# Designing a minibinder against a Puia peroxiredoxin family protein

The binder covers two neighboring surfaces on this peroxiredoxin family protein from Puia sp.: a greasy helical stretch near the N-terminus, and a patch where charged loops surround a few hydrophobic side chains.

Target sequence: MGYVTHLIYTPLIAFMALAAETFAQGTPPPAAIMPDFTFRTAPGKTLTPADIPRDKPALIVFVDVDCDHCRQAVQEMNDSAVLLSRVHLYIASLAAAPQLKAFAGKYGPRLKAEWLSDPDARNMVRFNPVRYPAMFLYSPDKRLLDYEDNVETIFRIERSIRAFRRL

Starting binder, 88 residues: DERALDSDDAQLRLLTEAVREAFEASGVRFGAALRVPFVRLHEENLDEFGRLARRLYRASRAGDPAERDATTLEVLERFAAFLLEQAQ

Folding the sequences together gives this model.
């Protein structure tokens, strides 16, 4: 009974897994204005868009801790930590806080980032990332300067950070 | 007690666990690329998914694996339809 039911699910699930990896070309445009969010950062503490200082751009990165591209991109960011000090860096994941802390210590120990656990995806859905890692670069005015996803390197984001000039 | 399912978060967790189990049984990880759109589907269709969560809960309490599997399949079919709509 249960064994046969699992056979019914498998073609549908295999199709959905392929769709998630292959249909990125229909992806909606990234959010041009920083969406509203409330990350829980510690007991009684939150991070909202208003909490991000307005002296430099904000880079918001969504990672899946079990994703090879995400691990490699974070290692690349870690190697570029000096350049990335030119932004307010936030790295969010569905991982629970202990797992995200372990990931951060292993792959991004030089990063001056706020690591954000979002286990119910209640904040991540506001950005609607499709492929991972997903990287959103916002101006101090909360307008999108650049977006990149599904990459192992950060060359495009680095170029956009270097090009930014506060007026 | 079904009254716990008055919470949207409780509904989402119950539905997510059933979907995750079905994915794992098929050898596929239920990672962020699928989980985030599933949460969005739930948020956009609270009445429909509230009913599905309650059916799933009742099937589990009754020890009715056929109804549990049928309900899980309905959730999976709705999710597949949502993903196809997003691709268009």
């Amino acid at each position: 009974m249960g064994y046969v039911t699992h056979l019914i699910y498998t073609p549908l699930i295999a199709f959905m897994a392929l769709a998630a990896e292959t249909f990125a070309q229909g992806t909606p445009p990234p959010a041009a204005i920083m969406p509203d969010f409330t990350f829980r950062t510690a007991p009684g503490k939150t991070l909202t868009p208003a909490d991000i200082p307005r002296d430099k751009p904000a880079l918001i990165v969504f990672v899946d801790v079990d994703c090879d591209h995400c691990r490699q991109a974070v290692q690349e960011m870690n190697d570029s930590a000096v350049l990335l000090s030119r932004v307010h860096l936030y790295i969010a994941s569905l991982a629970a806080a202990p797992q995200l802390k372990a990931f951060a210590g292993k792959y991004g120990p030089r990063l001056k980032a706020e690591w954000l656990s979002d286990p119910d995806a209640r904040n991540m859905v506001r950005f609607n990332p499709v492929r991972y890692p997903a990287m959103f670069l916002y101006s101090p005015d909360k307008r999108l300067l650049d977006y990149e996803d599904n990459v192992e390197t950060i060359f495009r984001i680095e170029r956009s950070i270097r090009a930014f000039r506060r007026l | 007690d079904e009254r716990a399912l008055d919470s949207d978060d409780a509904q989402l967790r119950l539905l997510t666990e059933a979907v995750r189990e079905a994915f794992e049984a098929s050898g596929v990880r239920f990672g962020a690329a699928l989980r985030v759109p599933f949460v969005r589907l739930h948020e956009e269709n609270l009445d429909e998914f509230g009913r599905l969560a309650r059916r799933l809960y009742r099937a589990s309490r009754a020890g009715d694996p056929a109804e549990r599997d049928a309900t899980t399949l309905e959730v999976l079919e709705r999710f597949a339809a949502f993903l196809l709509e997003q691709a268009q």

All structures and binding outcomes here are computed, with no experimental measurement behind them. Mutations always refer to the binder, and each round is compared with the working design, the best so far.

## The target's N-terminal helix and its neighbors

According to the prediction, S26I with A33F makes the binder worse at holding the target. Ser26, on binder helix 2, hydrogen-bonds to target Thr10, which isoleucine's side chain cannot do. On helix 3, Phe33 trades alanine's contact with target Tyr132 for Ala20 and Ala24. Either change could be responsible.

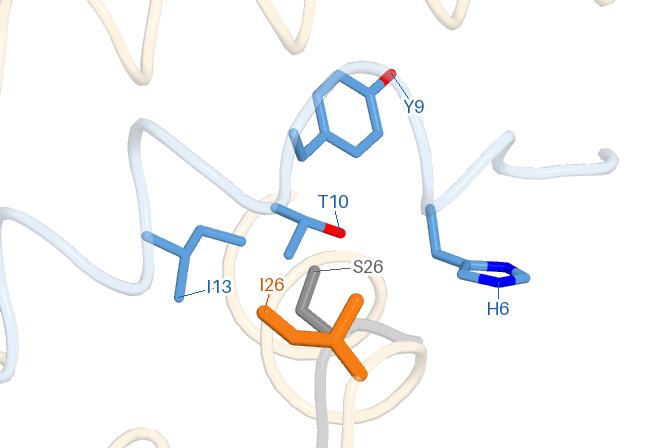
S26I beside target His6, Tyr9, Thr10 and Ile13, with the old side chain gray, the new one orange and the target blue. Each close-up shows one of several predicted models, with close polar atoms joined by dashes; the text counts only contacts that most of the models share.

For R29K with L76F, the predicted binding verdict is neutral, so the working design stays. Arg29, in a binder loop, forms salt bridges with target Asp64 and Asp66; lysine keeps only the latter. On helix 5, Phe76 adds target Leu12 to its hydrophobic neighbors, possibly offsetting that loss.

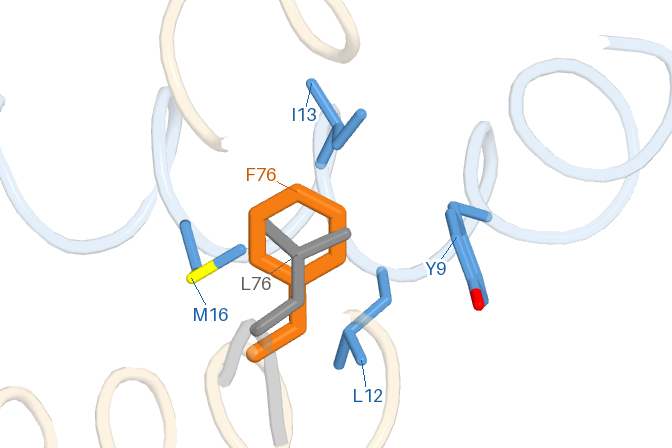
L76F with target Tyr9, Leu12, Ile13 and Met16.

The computed binding call for R40E with L83K is a large loss. Binder Arg40 had hydrogen-bonded to target Asn128, and Leu83 lay against target Met16. The variant cannot be placed reliably, so blaming the charge reversal or the lysine beside a greasy surface is conjecture.

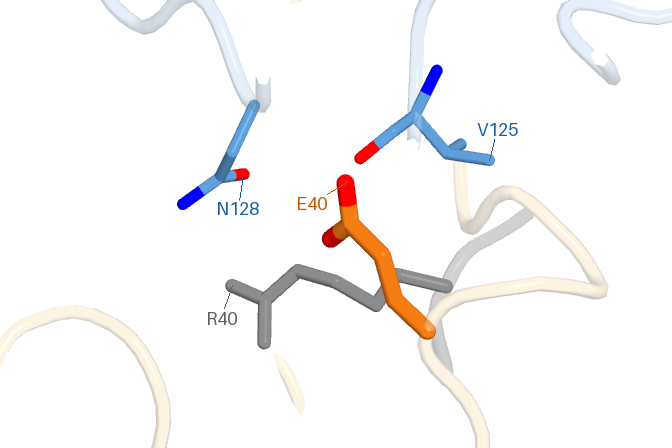
R40E, overlaid on the earlier design's pose, near target Val125 and Asn128.

L34Y with L84E is predicted to make the binder better at holding the target, and both enter the working design. On helix 3, Tyr34 only grazes target Met16, Ala17 and Ala20, where leucine sat against Met16 and Ala20. Glu84 keeps target Phe15 and adds Phe23. Small gains elsewhere, including binder Val28 reaching target Ala17, suggest resettling, but the contacts offer no clear explanation.

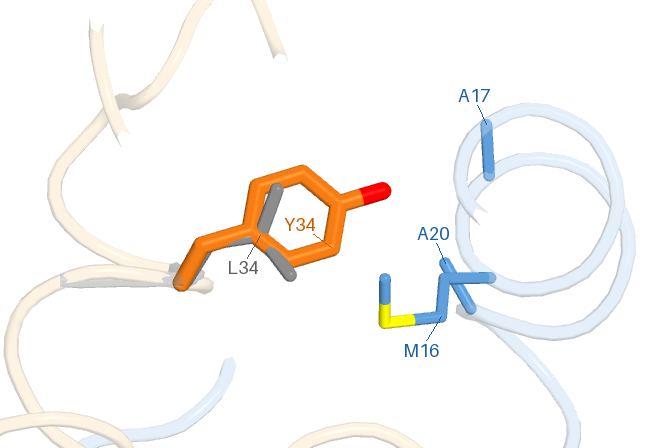
L34Y with target Met16, Ala17 and Ala20.

## The loop patch and the helix rim

Looking at A32V, R35E, L73F and L76K together, the modelled verdict is strongly unfavorable, with no dependable bound structure. Binder Ala32 had nestled among target Asp64, Leu94 and Tyr132, while Arg35 hydrogen-bonded to the backbone of target Pro119. Both leucines covered the target's hydrophobic helix. Crowding and misplaced charge are plausible causes.

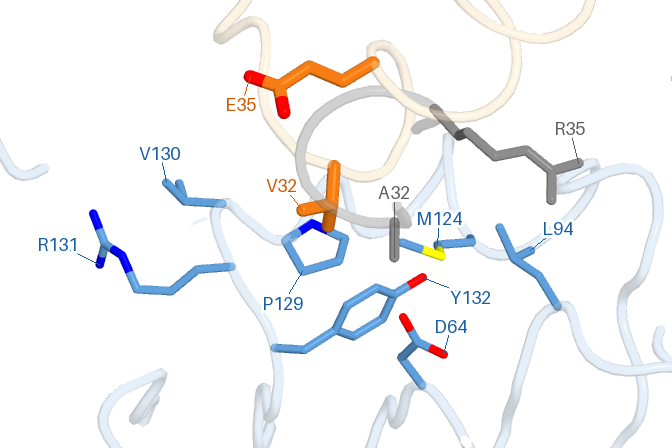
A32V and R35E near target Asp64, Leu94, Met124 and Tyr132.

The predicted call for A25S with S26E is a loss. Binder residue 25 leaves target His6, while Glu26 preserves the hydrogen bond to target Thr10, so that bond alone seems insufficient. Helix 5 also loses contact with target Thr5, Ile8 and Ile13, hinting at a shifted fit.

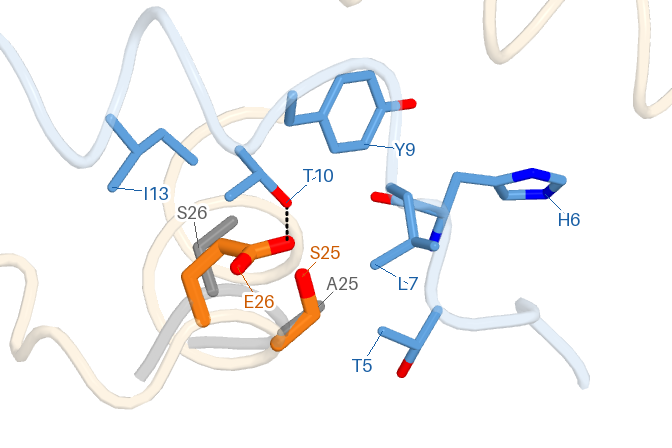
S26E and A25S near target His6, Tyr9, Thr10 and Ile13.

According to the prediction, D9P, A33R, R35E and L73R make the binder far worse at holding the target. No trustworthy pose emerges. Proline removes binder Asp9's salt bridge to target Arg122 and may distort helix 2. The arginines put charge where the binder met target Tyr132, Ile8 and Tyr9. R35E recurs from round 5, which makes it a suspect, though never tested alone.

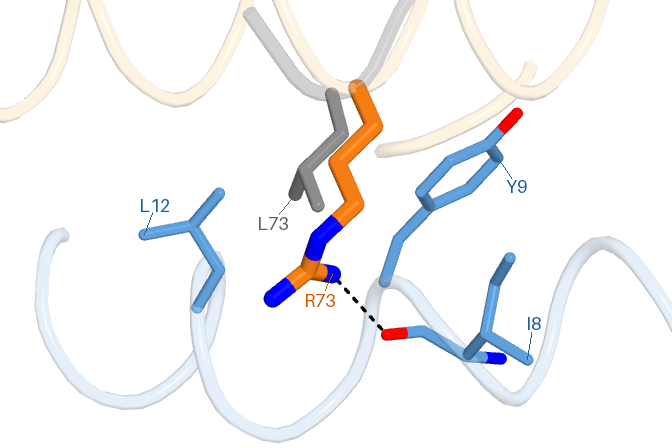
L73R with target Ile8, Tyr9 and Leu12.

For R13E, F23Y, E77P and F79W, the computed verdict is strongly unfavorable. Binder Tyr23 and Trp79 retain their predecessors' contacts around target Met16. Glu13, however, loses the salt bridge to target Asp120, and Pro77, though still against target Leu12, sits within helix 5. Charge reversal and helix strain are the likelier causes.

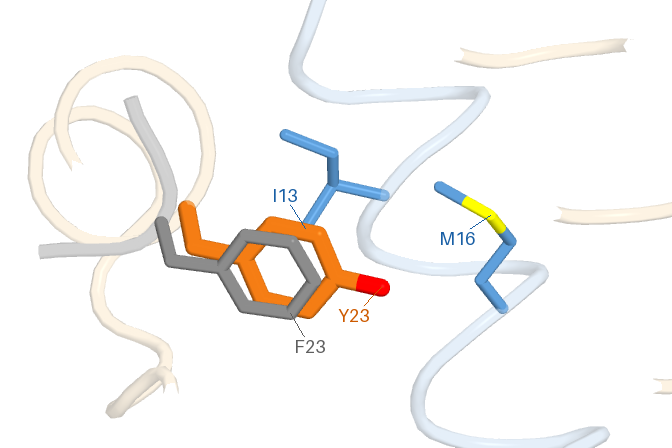
F23Y with target Ile13 and Met16.

## Around target Arg122 and Leu94

The binding call for L12I is a predicted gain, and it joins the working design. On helix 2, leucine merely brushed target Asp120 and Arg122; isoleucine rests against Arg122. Binder Arg13 and Glu43 also settle against those two residues respectively, although Glu43 loses a salt bridge to target Arg126. Branching nearer the backbone probably gives a snugger fit against the arginine.

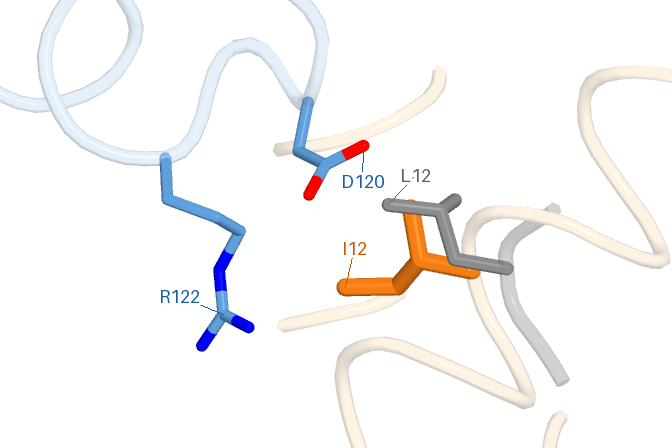
L12I with target Asp120 and Arg122.

A25M, A32V, L73V and F79Q are predicted to leave the binder far worse at holding the target. Val32 keeps alanine's neighbors but loses the backbone hydrogen bond to target Asp64, perhaps because its bulk pushes the chains apart. Val73 offers less surface to target Ile8 and Tyr9, and Gln79 puts a polar group against target Met16. Met25's new contacts around target His6 evidently don't compensate.

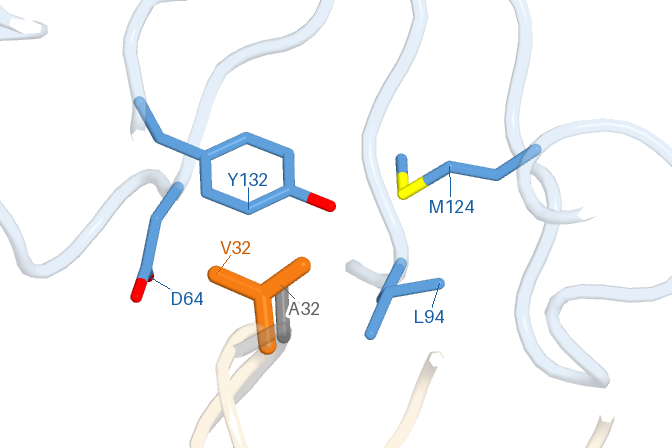
A32V among target Asp64, Leu94, Met124 and Tyr132.

Looking at R29K, R35M, E43F and A80G, the modelled binding verdict is unfavorable. Lys29 again misses target Asp64, Met35 cannot hydrogen-bond to target Pro119, and Phe43 gives up the salt bridge to target Arg122. Gly80 scarcely reaches target Met16 and may loosen helix 5. The blame cannot be apportioned.

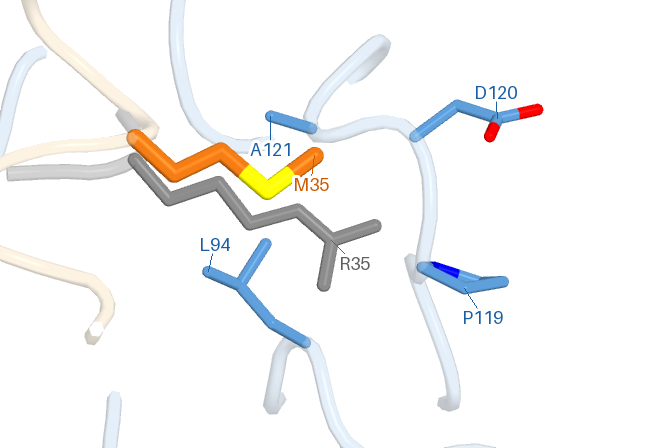
R35M with target Leu94, Pro119, Asp120 and Ala121.

## The hydrophobic face around target Ile13

The predicted call for A25H with L76V is no change, and neither is kept. His25 leaves target His6 and only skims Thr5 and Tyr9. Val76 exchanges target Tyr9 for Leu12 while keeping Ile13. Together with round 2, this suggests position 76 accepts hydrophobic side chains of different sizes.

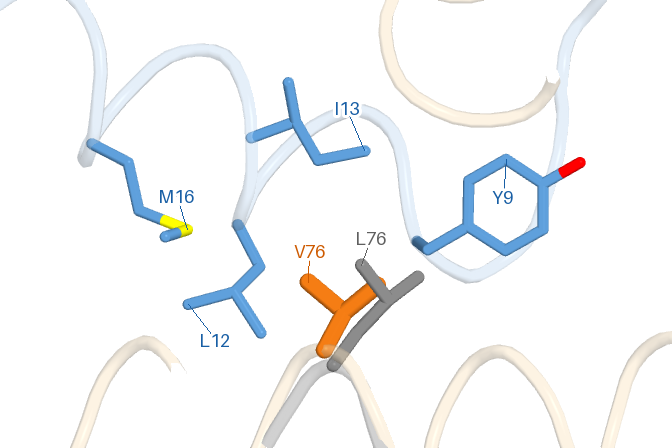
L76V with target Tyr9, Leu12, Ile13 and Met16.

According to the prediction, F23L with R29N weakens the binder's hold. The smaller Leu23 keeps target Ile13 but loses Met16. Asn29, short and neutral, forfeits the salt bridges to target Asp64 and Asp66, and binder Ser26 also leaves target Thr10. Both mutations remove plausible anchors.

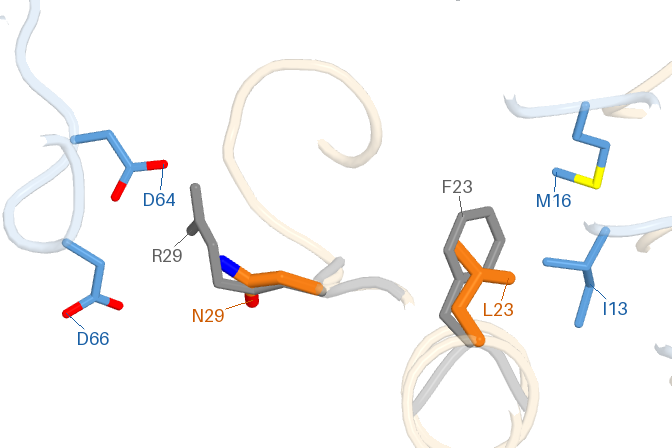
F23L and R29N with target Ile13, Met16, Asp64 and Asp66.

For L73M, the computed verdict is neutral, so leucine stays. Methionine covers the same target residues, Ile8 and Tyr9, as one might expect from a similarly sized greasy side chain.

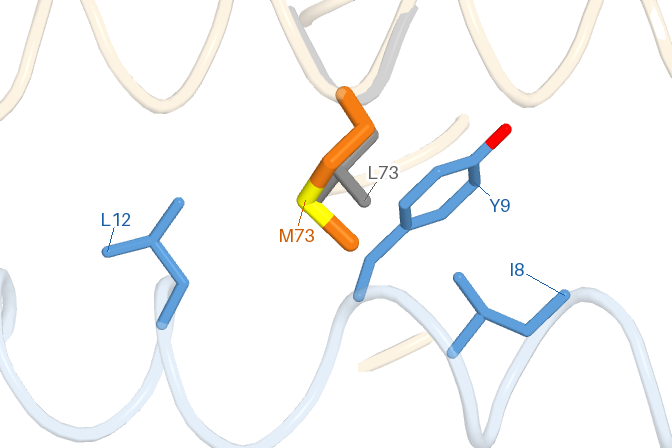
L73M with target Ile8, Tyr9 and Leu12.

## Where binder helix 3 meets both surfaces

The predicted binding call for D8E, L14F, Y34W and R35Q is a gain, and all four are carried forward. Trp34's broad ring lies against target Met16, Ala17, Ala20 and Phe23, where tyrosine made only glancing contact. The longer Glu8 reaches target Arg122 for a salt bridge. Gln35 preserves the contact with target Leu94 and the Pro119 backbone hydrogen bond, while Phe14 stays off the interface. Trp34 and Glu8 look like the contributors, but neither is isolated.

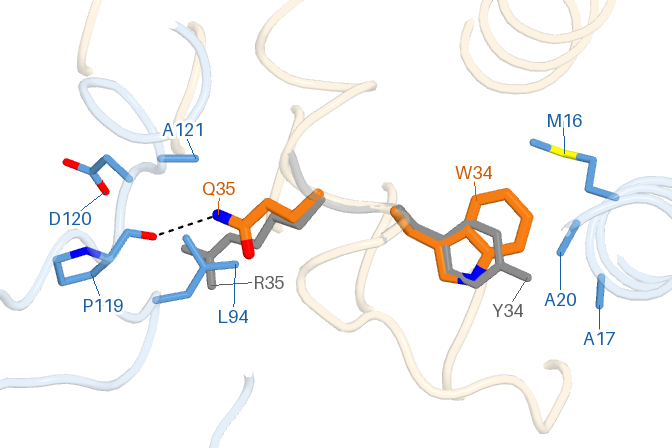
Y34W and R35Q near target Met16, Ala17, Ala20, Leu94 and Pro119.

V28Q, A33D, Q35R and G50R are predicted to make the binder far worse at holding the target. Gln28 loses target Ala17, and Asp33 all but leaves target Tyr132. Arg35 matches glutamine's contacts, and Arg50, on helix 4, has no stable target partner. Binder Arg29 loses its salt bridges and Ser26 its hydrogen bond, suggesting that the polar replacements at 28 and 33 unsettle the region around the loop.

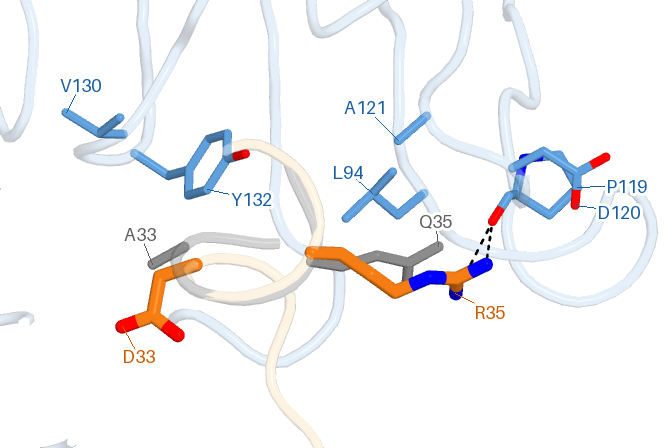
Q35R and A33D near target Leu94, Pro119, Val130 and Tyr132.

## The complete interface

The best design comes from round 15 and carries D8E, L12I, L14F, L34W, R35Q and L84E. Its predicted binding is far better than the start's, with a confidently modelled interface.

Final binder: DERALDSEDAQIRFLTEAVREAFEASGVRFGAAWQVPFVRLHEENLDEFGRLARRLYRASRAGDPAERDATTLEVLERFAAFLEEQAQ

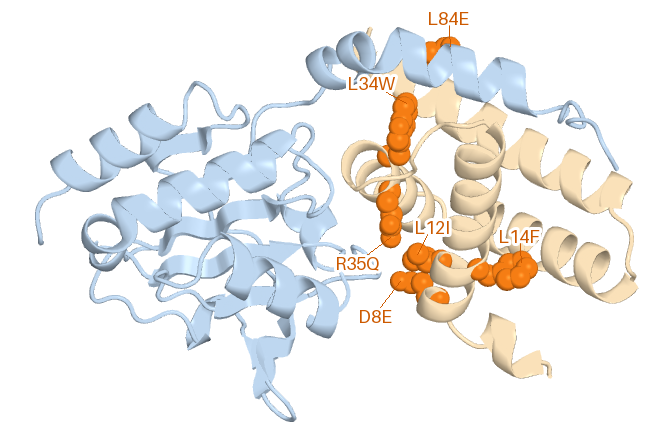
The final complex, with the target pale blue, the binder pale orange and side chains differing from the start as orange spheres.

The predictions favor hydrophobic cover for the target's N-terminal helix: binder Phe23, Val28, Trp34 and Phe79 around target Ile13 to Ala20, leucine or methionine at 73, and a nonpolar residue at 76. Binder Ser26 supplies a hydrogen bond to target Thr10.

On the loop patch, they favor small side chains at binder 32 and 33, and glutamine or arginine at 35 to donate a hydrogen bond to target Pro119. The preferred designs keep binder Val36 and Val39 against target Val125 and pair their charges: Arg29 with target Asp64 and Asp66, Arg13 with target Asp120, and Glu8, Asp9 and Glu43 with target Arg122. Binder Ile12 against that arginine is the only gain traced to a single mutation.

The predictions disfavor combinations that reverse interface charges, enlarge Ala32 or Ala33, put proline into helices, or bring polar groups into the center of the hydrophobic face. Those mutations came in groups, so each individual warning remains an inference.